A nonpolar surface patch is easy to cover and hard to cover well, above all when charges interrupt it. This site poses that problem. The target is a molybdenum cofactor guanylyltransferase from a Gammaproteobacteria bacterium, an enzyme that attaches a GMP unit to the molybdenum cofactor. Every structure and every outcome described here is computed, not measured, and whether any of these designs binds in reality is unknown.

Target sequence: MKPTEITGLILAGGRGTRIGGRDKGLVNLHGVPLVSHVADRIRPHVEGLLVSCNRNETSYAKLGFDTVIDHTADFAGPLAGIDASVERVHTPCVFCCPCDMPFIPDDVVPRLHAALTPGRDVVYVHDGERAQPLVCLIRTRAIRSIRPYLDGGGRSVLGWMDDIAAAELRWQNAAGNDGPFVNLNRPEDFMP

The binder is a 63-residue minibinder made of three helices.

Starting binder sequence: NYEAVSYEEFVELAHEEGLSYSEEQYRDMYELYLALAAGGISVEELRESIRKVKERKERAARQ

Co-folded model of the target and the binder:
Amino acid sequence: MKPTEITGLILAGGRGTRIGGRDKGLVNLHGVPLVSHVADRIRPHVEGLLVSCNRNETSYAKLGFDTVIDHTADFAGPLAGIDASVERVHTPCVFCCPCDMPFIPDDVVPRLHAALTPGRDVVYVHDGERAQPLVCLIRTRAIRSIRPYLDGGGRSVLGWMDDIAAAELRWQNAAGNDGPFVNLNRPEDFMP
Amino acid sequence: NYEAVSYEEFVELAHEEGLSYSEEQYRDMYELYLALAAGGISVEELRESIRKVKERKERAARQ
């Protein structure tokens, strides 16, 4: 056990996290909010959890989450949510993931941690077909480079990772609609 | 305005497009569909998604 090395950050803000005007993280699956499904899977491997959101802070707080709000009042990108967390993180690493991956592997955090060798700033998941850069473990010191990247006009997560020492961890047989990294957006996402 | 088909209608829509799943698969998919319907996807969006699944499976069978 070394949960004191990692803070978990669940990304619940931005356009890709809404369904019909609702935060996707607050939609229930089997009577449990999506954010809680994700949190339950990663909590054993982290010292603490933060939820990055731009509205509905009270709803996440009622579920027992500590929240971080994007200071720009702009939820256009996940890097803004990660950047907003930096002052709340006191561990050497941050694990990030979206709120809408209820089947995220139970071992994703320890596997990323083992792959974050000296000299690397971030390790992110590749599911076998595509990069999943929002499922990543970041050295906290590297988060401080996000603000200059955004200020320079950058927005993409992979674009930011090109500026730092990034590595990819590939999952076997994890791609597709029945894979563990599926986001819940539309019915075809979960119909094999 | 929130609207969802019944479980039986969900199964019928899949069968209309030639899709077939186990009972356990149908039950799990229906609960996920209900979550999306509560978030505002329409019945017509569900039909479109089912057609996309059929098309995807047909493409995969040709490869």
């Amino acid at each position: 056990m070394k949960p004191t090395e990692i803070t978990g950050l669940i990304l619940a803000g931005g356009r890709g996290t809404r369904i019909g005007g609702r935060d996707k993280g607050l939609v229930n699956l089997h009577g449990v909010p999506l954010v809680s499904h994700v949190a339950d899977r990663i909590r054993p491997h982290v010292e603490g959890l933060l939820v990055s959101c731009n509205r509905n802070e009270t709803s996440y707080a009622k579920l027992g989450f500590d929240t971080v709000i994007d200071h720009t009042a702009d939820f256009a990108g996940p890097l803004a949510g990660i950047d907003a967390s930096v002052e709340r993180v006191h561990t050497p690493c941050v694990f990030c993931c979206p709120c809408d991956m209820p089947f995220i592997p139970d071992d994703v955090v320890p596997r990323l941690h083992a792959a974050l060798t000296p000299g690397r700033d971030v390790v992110y998941v590749h599911d076998g077909e595509r990069a999943q850069p929002l499922v990543c473990l970041i050295r906290t010191r590297a988060i401080r480079s996000i603000r200059p990247y955004l200020d320079g006009g950058g927005r993409s997560v992979l674009g930011w990772m090109d500026d730092i020492a990034a590595a990819e961890l590939r999952w076997q047989n994890a791609a597709g609609n029945d894979g563990p990294f599926v986001n819940l957006n539309r019915p075809e996402d979960f119909m094999p | 305005n929130y609207e969802a088909v019944s479980y039986e209608e969900f199964v019928e829509l899949a069968h209309e497009e030639g899709l077939s799943y186990s009972e356990e698969q149908y039950r799990d998919m229906y609960e996920l569909y209900l979550a999306l319907a509560a978030g505002g996807i329409s019945v017509e969006e569900l039909r479109e998604s089912i057609r996309k699944v059929k098309e995807r499976k047909e493409r995969a069978a040709r490869q």

In the starting model, the target offers a nonpolar stretch, P187, F190, M191 and P192, with the charged residues R186 and E188 set into it. Binder helix 2 lays M29, L32 and L36 on the nonpolar side chains. Helix 3 mixes its contacts: V53 and I50 pack on target M191, while K52 forms a salt bridge with target E188. From the loop between helices 1 and 2, binder Y21 packs on target P192 and hydrogen-bonds to its backbone. Each mutant below is compared with the parent, the best design so far.

## Mutant 1: A14F

Carrying A14F, the binder is predicted to bind worse than the parent. Position 14 lies in helix 1, where the parent's alanine has no lasting contact with the target. With phenylalanine there, the model finds no placement it can trust. A likely reason is size: this parent may have no room ready for a large aromatic ring. The starting design remains the parent.

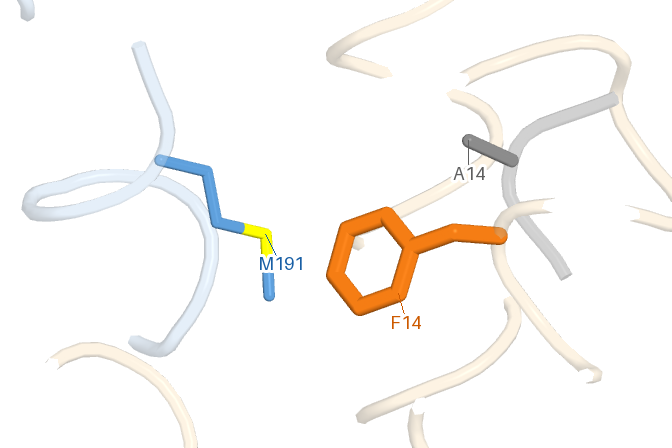
A14F in close-up, with the old side chain in gray, the new one in orange and target residue M191 in blue. Only one of the repeated predictions is pictured each time, with dashes for its possible hydrogen bonds; the description keeps to bonds found in a majority of the models.

## Mutant 2: F10W and V53A

Introducing F10W and V53A into the binder is predicted to decrease its affinity for the target by a large margin. F10, in helix 1, only grazes target M191 in the parent. V53, in helix 3, packs on target E188 and M191. Neither new side chain settles into a reliable position. Alanine offers less nonpolar surface than valine, which may contribute, but the two edits are tested together and cannot be separated. The parent is unchanged.

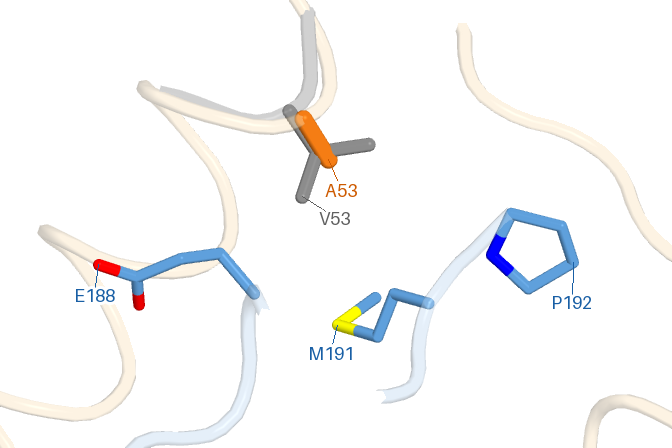
V53A laid onto the earlier design's pose, with target residues E188, M191 and P192.

## Mutant 3: E31L and L36I

Carrying E31L and L36I, the binder is probably a stronger binder than the parent, according to the predictions. Both positions are in helix 2. E31 hydrogen-bonds to target H30 in the parent, whereas L31 packs on target R22. I36 keeps the contacts of L36 with target N185, R186, P187 and F190 but gives up L184.

The whole pose shifts as well. Binder L32 leaves target F103 and L184 for V27 and L34, D28 gains a hydrogen bond to the backbone of target G31, and E45 loses its salt bridge with target R186. The improvement may come from this new seating as a whole; the contacts do not assign it to either edit. Both edits are carried forward in the new parent.

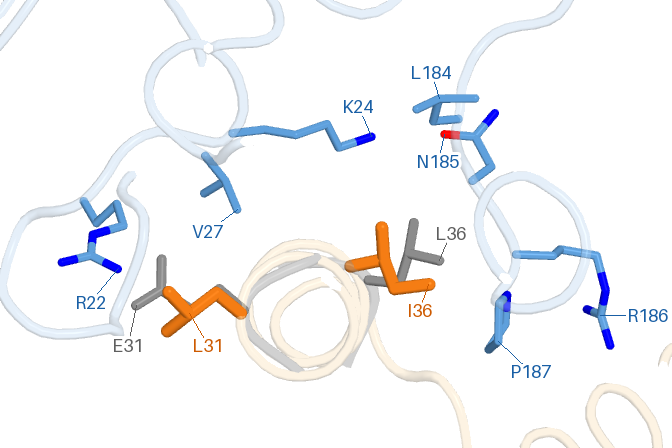
E31L and L36I, with the old binder laid onto the new pose and target residues R22, K24, V27, L184, N185, R186 and P187.

## Mutant 4: M29Q and R56Y

Carrying M29Q and R56Y, the binder is predicted to bind far worse than the parent. M29, in helix 2, packs on target F190 and M191. R56, in helix 3, hydrogen-bonds to the backbone of target E188 and M191. In the mutant, neither replacement has a pose worth interpreting. Arginine can make several hydrogen bonds at once and tyrosine fewer, so the loss at 56 is a plausible factor, though the pairing leaves this open. The parent stays.

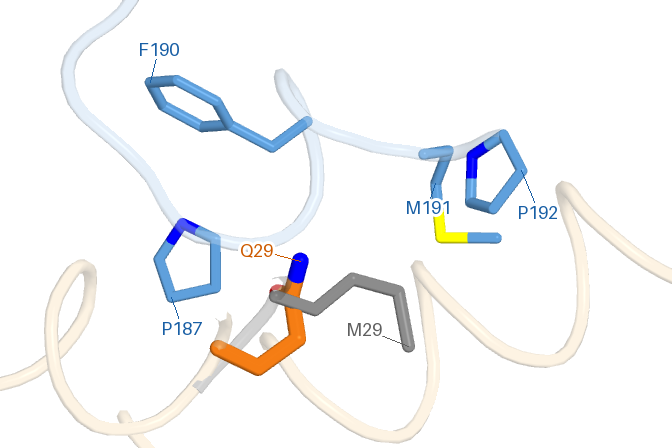
M29Q in close-up, with target residues P187, F190, M191 and P192.

## Mutant 5: Y21F and L46A

Introducing Y21F and L46A into the binder is predicted to decrease its affinity for the target greatly. Y21 packs on target M191 and P192 and hydrogen-bonds to the backbone of P192. L46, in helix 3, packs on target P187. The model places neither new side chain with confidence. Phenylalanine keeps the ring but lacks the hydroxyl, and alanine has less nonpolar surface than leucine; either loss could matter. The parent stays.

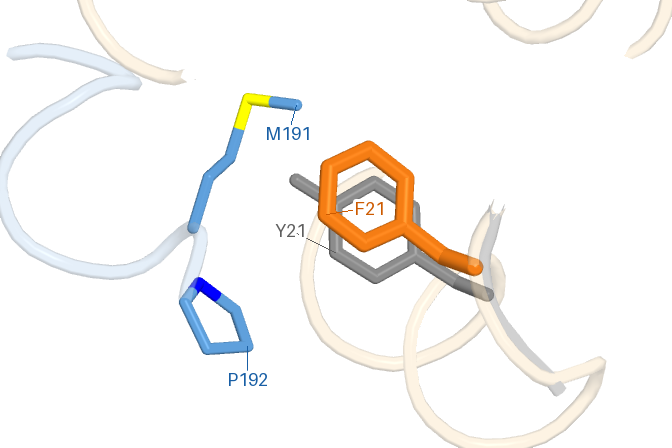
Y21F laid onto the earlier design's pose, with target residues M191 and P192.

## Mutant 6: Y21K and R56G

Carrying Y21K and R56G, the binder is probably a much weaker binder than the parent, as modelled. This pair strikes two of the parent's links to the target backbone: Y21 to P192, and R56 to E188 and M191. Again the mutant yields no dependable pose. Lysine has no aromatic ring to lay on the target's M191 and P192, and glycine has no side chain with which to replace arginine's hydrogen bonds. How much each edit costs is unknown. The parent stays.

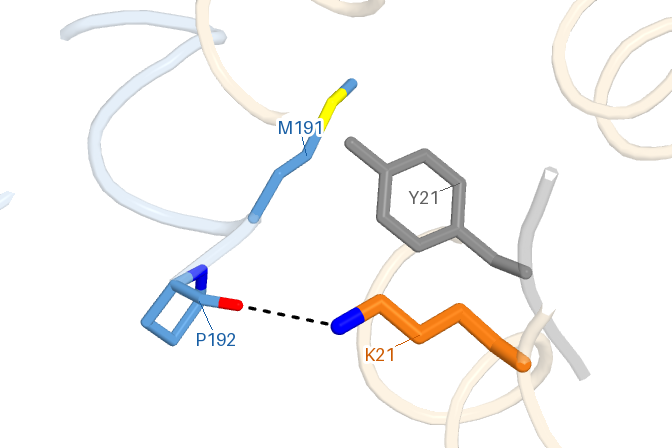
Y21K in close-up, with target residues M191 and P192.

## Mutant 7: L32H and E45Q

Carrying L32H and E45Q, the binder is predicted to bind far worse than the parent. L32, in helix 2, packs on target V27, L34 and F190, all nonpolar. E45, in helix 3, has only a fleeting contact with target R186. The mutant's interface cannot be modelled with any certainty. Histidine is more polar than leucine and probably suits these neighbors less well, but E45Q changes at the same time and may share the blame. The parent stays.

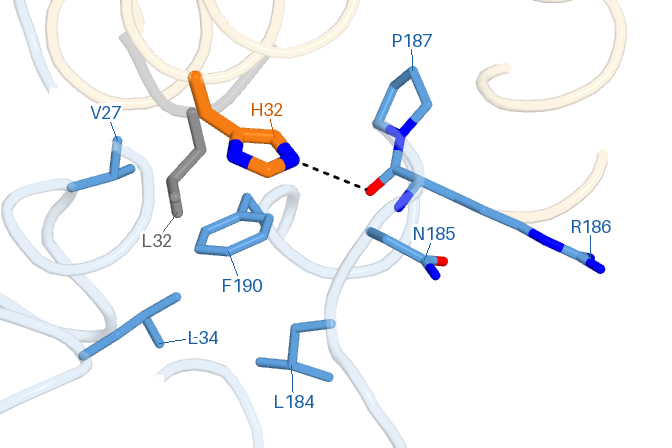
L32H in close-up, with target residues V27, L34, L184, N185, R186, P187 and F190.

## Mutant 8: L32A

Introducing L32A into the binder is predicted to increase its affinity for the target by a large margin. The smaller side chain still packs on target V27 and F190 but loses L34. Elsewhere, binder D28 exchanges its hydrogen bond to the backbone of target G31 for one to N28, and Y21 no longer packs on target M191. Counting contacts would not predict a gain this large. One possible reading is that leucine is slightly too big here and alanine lets the helix sit better. L32A joins E31L and L36I in the new parent.

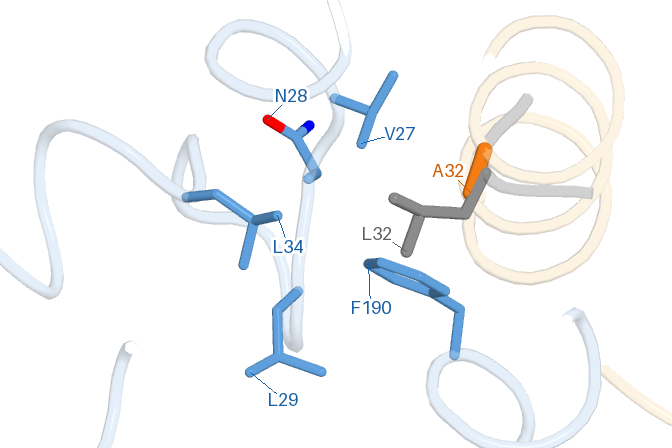
L32A in close-up, with target residues V27, N28, L29, L34 and F190.

## Mutant 9: D28H and L34Q

Carrying D28H and L34Q, the binder is probably a far weaker binder than the parent, by prediction. In helix 2, D28 hydrogen-bonds to target N28 and packs against it; H28 hardly meets that residue. Binder L34 has a marginal contact with target G20, and Q34 has none that lasts. The lost hydrogen bond at 28 is the clearest change, so it is a reasonable suspect, but the edits are not tested apart. The parent stays.

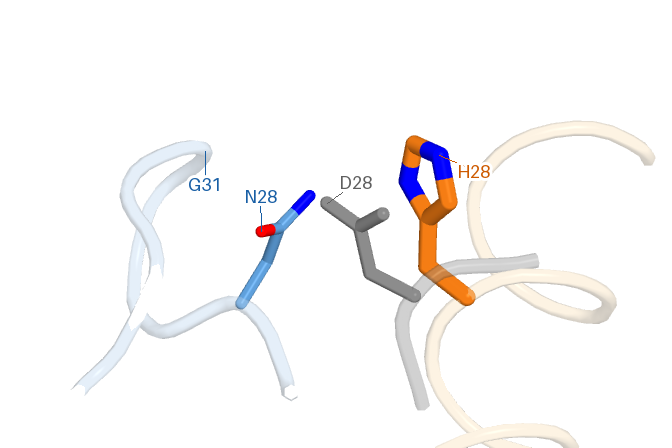
D28H in close-up, with target residues N28 and G31.

## Mutant 10: S49P and K52R

Carrying S49P and K52R, the binder is predicted to bind far worse than the parent. Both positions are in helix 3. S49 packs on target P187 and E188 and hydrogen-bonds to E188; P49 keeps only the packing on P187. R52 retains the salt bridge with target E188 but now also sits near R186, a like charge. Binder I41 loses its packing on P187 too. Proline fits poorly within a helix, which may explain much of the damage, though K52R cannot be cleared. The parent stays.

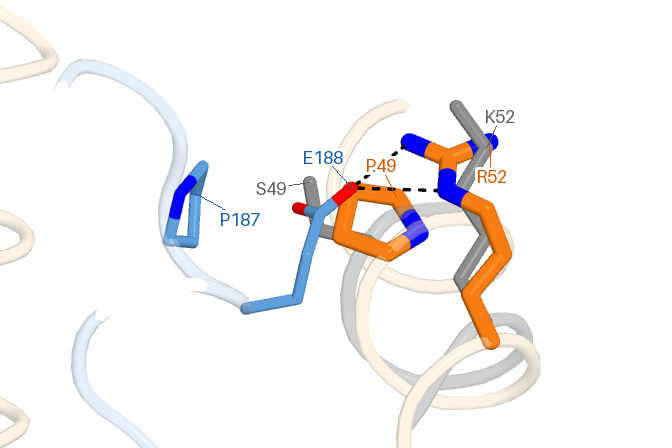
S49P and K52R in close-up, with target residues P187 and E188.

## Mutant 11: L31E

Introducing L31E into the binder is predicted to leave its affinity for the target about unchanged. This restores the starting residue at 31, now in a different parent. L31 has little contact with target V27, while E31 forms a salt bridge with target R22. A new salt bridge might be expected to help, but charged groups must give up water to pair, and that cost may cancel the benefit. The parent keeps L31.

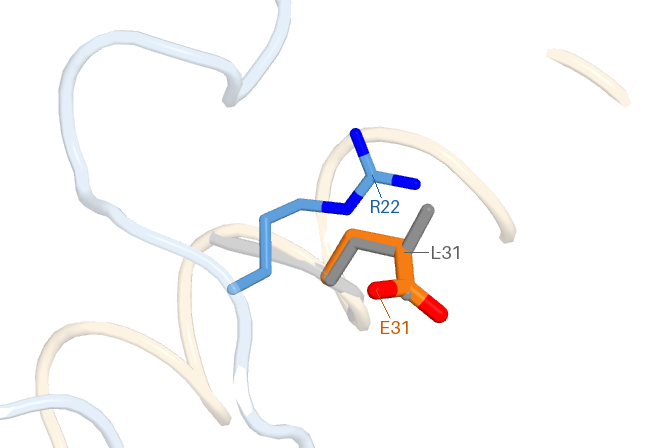
L31E in close-up, with target residue R22.

## Mutant 12: Y21V and K52R

Carrying Y21V and K52R, the binder is probably a much weaker binder than the parent, on the computed evidence. V21 loses both the packing on target P192 and the hydrogen bond to its backbone. R52 holds the salt bridge with target E188, again close to R186. Binder Q25, Y33 and R56 pick up packing contacts, while D28 loses target N28 and I50 loses M191. Valine has neither ring nor hydroxyl, so it probably cannot do tyrosine's work, though K52R may add to the loss. The parent stays.

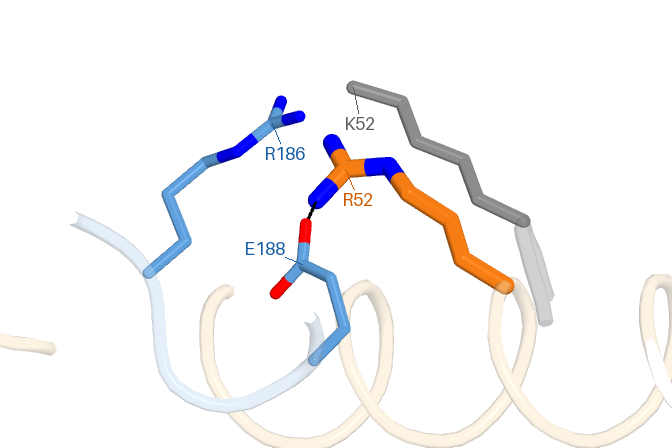
K52R in close-up, with target residues R186 and E188.

## Mutant 13: A35G

Carrying A35G, the binder is predicted to bind far worse than the parent. A35, in helix 2, makes only light contact with target R22, K24 and V27; G35 makes equally light contact with I19 and G20. Contacts this weak do not explain so large a drop. Glycine makes helices more flexible, so the edit may harm the binder's own shape more than its touch on the target. The parent stays.

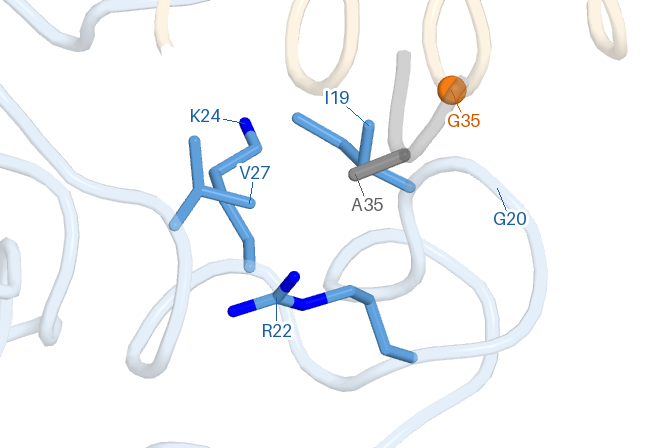
A35G in close-up, with target residues I19, G20, R22, K24 and V27.

## Mutant 14: M29Q and L31Q

Introducing M29Q and L31Q into the binder is predicted to leave its affinity for the target about the same. M29 packs on target F190, M191 and P192, while Q29 keeps only M191. Q31 has slight contact with target R22 and V27, much as L31 does with V27. Binder Y21 regains packing on target M191, which may offset part of what Q29 gives up. The parent stays.

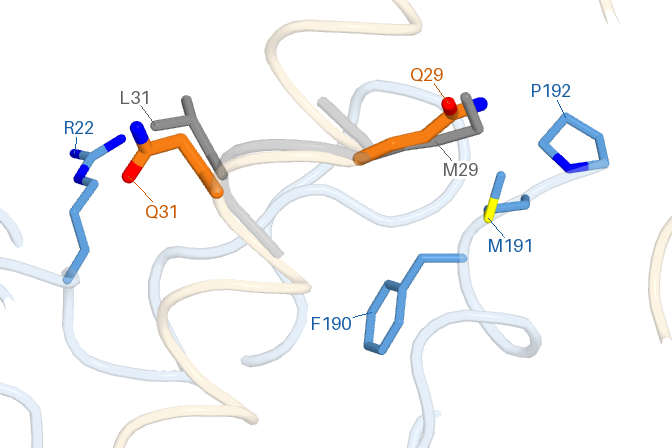
M29Q and L31Q in close-up, with target residues R22, F190, M191 and P192.

## Mutant 15: A32Y and I36Y

Carrying A32Y and I36Y, the binder is probably a far weaker binder than the parent, the model suggests. A32 packs on target V27 and F190, and I36 on target N185, R186, P187 and F190. With tyrosine at both positions, no trustworthy pose emerges. Two bulky rings on one helix face probably do not fit where a small and a medium side chain did, but the test cannot say which is worse. The parent stays.

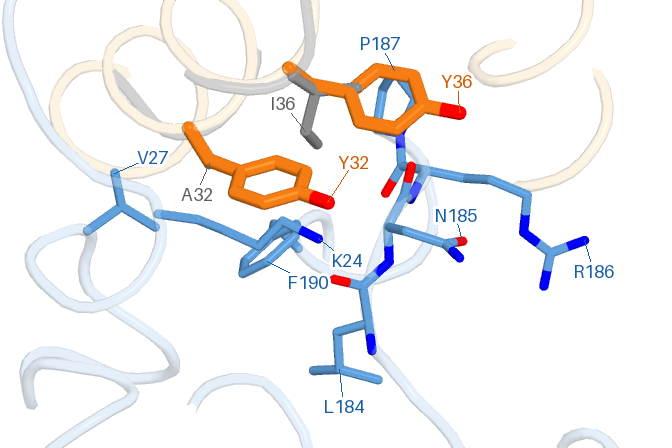
A32Y and I36Y laid onto the earlier design's pose, with target residues K24, V27, L184, N185, R186, P187 and F190.

## Mutant 16: A14F and A37G

Carrying A14F and A37G, the binder is predicted to bind better than the parent. F14 now packs on target M191, where A14 had no stable contact. Position 37, in the loop after helix 2, has no lasting contact with the target before or after. Binder R56 loses its hydrogen bond to the backbone of target E188. The added nonpolar contact at 14 may help, but A14F fared worse by itself in the starting design, so the altered background, A37G or both may matter. Both edits are carried forward.

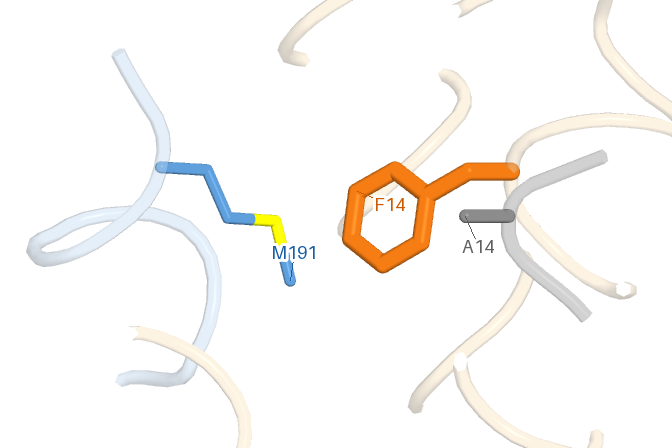
A14F in close-up, with target residue M191.

## What this target wants

The last mutant is the best of the series. It combines A14F, E31L, L32A, L36I and A37G, and is predicted to bind far better than the starting design.

Final binder sequence: NYEAVSYEEFVELFHEEGLSYSEEQYRDMYLAYLAIGAGGISVEELRESIRKVKERKERAARQ

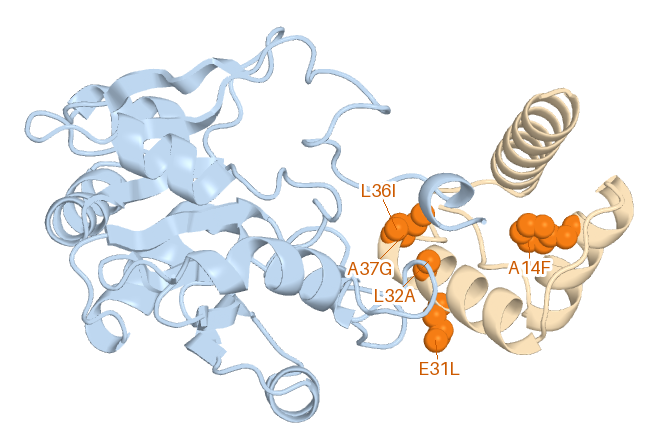
The whole final complex, with the target in pale blue, the binder in pale orange and the side chains that differ from the start as orange spheres.

The predictions favor a nonpolar helix 2 whose side chains are sized to the site. Position 32 does best with small alanine; leucine is tolerated, while histidine and tyrosine appear only in failing pairs. Position 36 suits isoleucine, packed on target P187 and F190. Alanine at 35 should stay, since glycine alone is costly. Position 31 is forgiving, and 29 accepts glutamine in one background.

Around that core, the predictions favor keeping tyrosine at 21, where phenylalanine, lysine and valine all fail, though always beside a second edit. Arginine at 56, aspartate at 28 and serine at 49 also look worth keeping for their hydrogen bonds, with the same caution. Lysine at 52 answers target E188; arginine there keeps the salt bridge, but both mutants carrying it do badly. Phenylalanine at 14 can reach target M191, in the right background.

What to avoid is bulk or polarity against target V27 and F190, and proline or glycine within the helices that carry the interface. A new contact is not a gain in itself: the largest single improvement comes from a smaller side chain that touches less.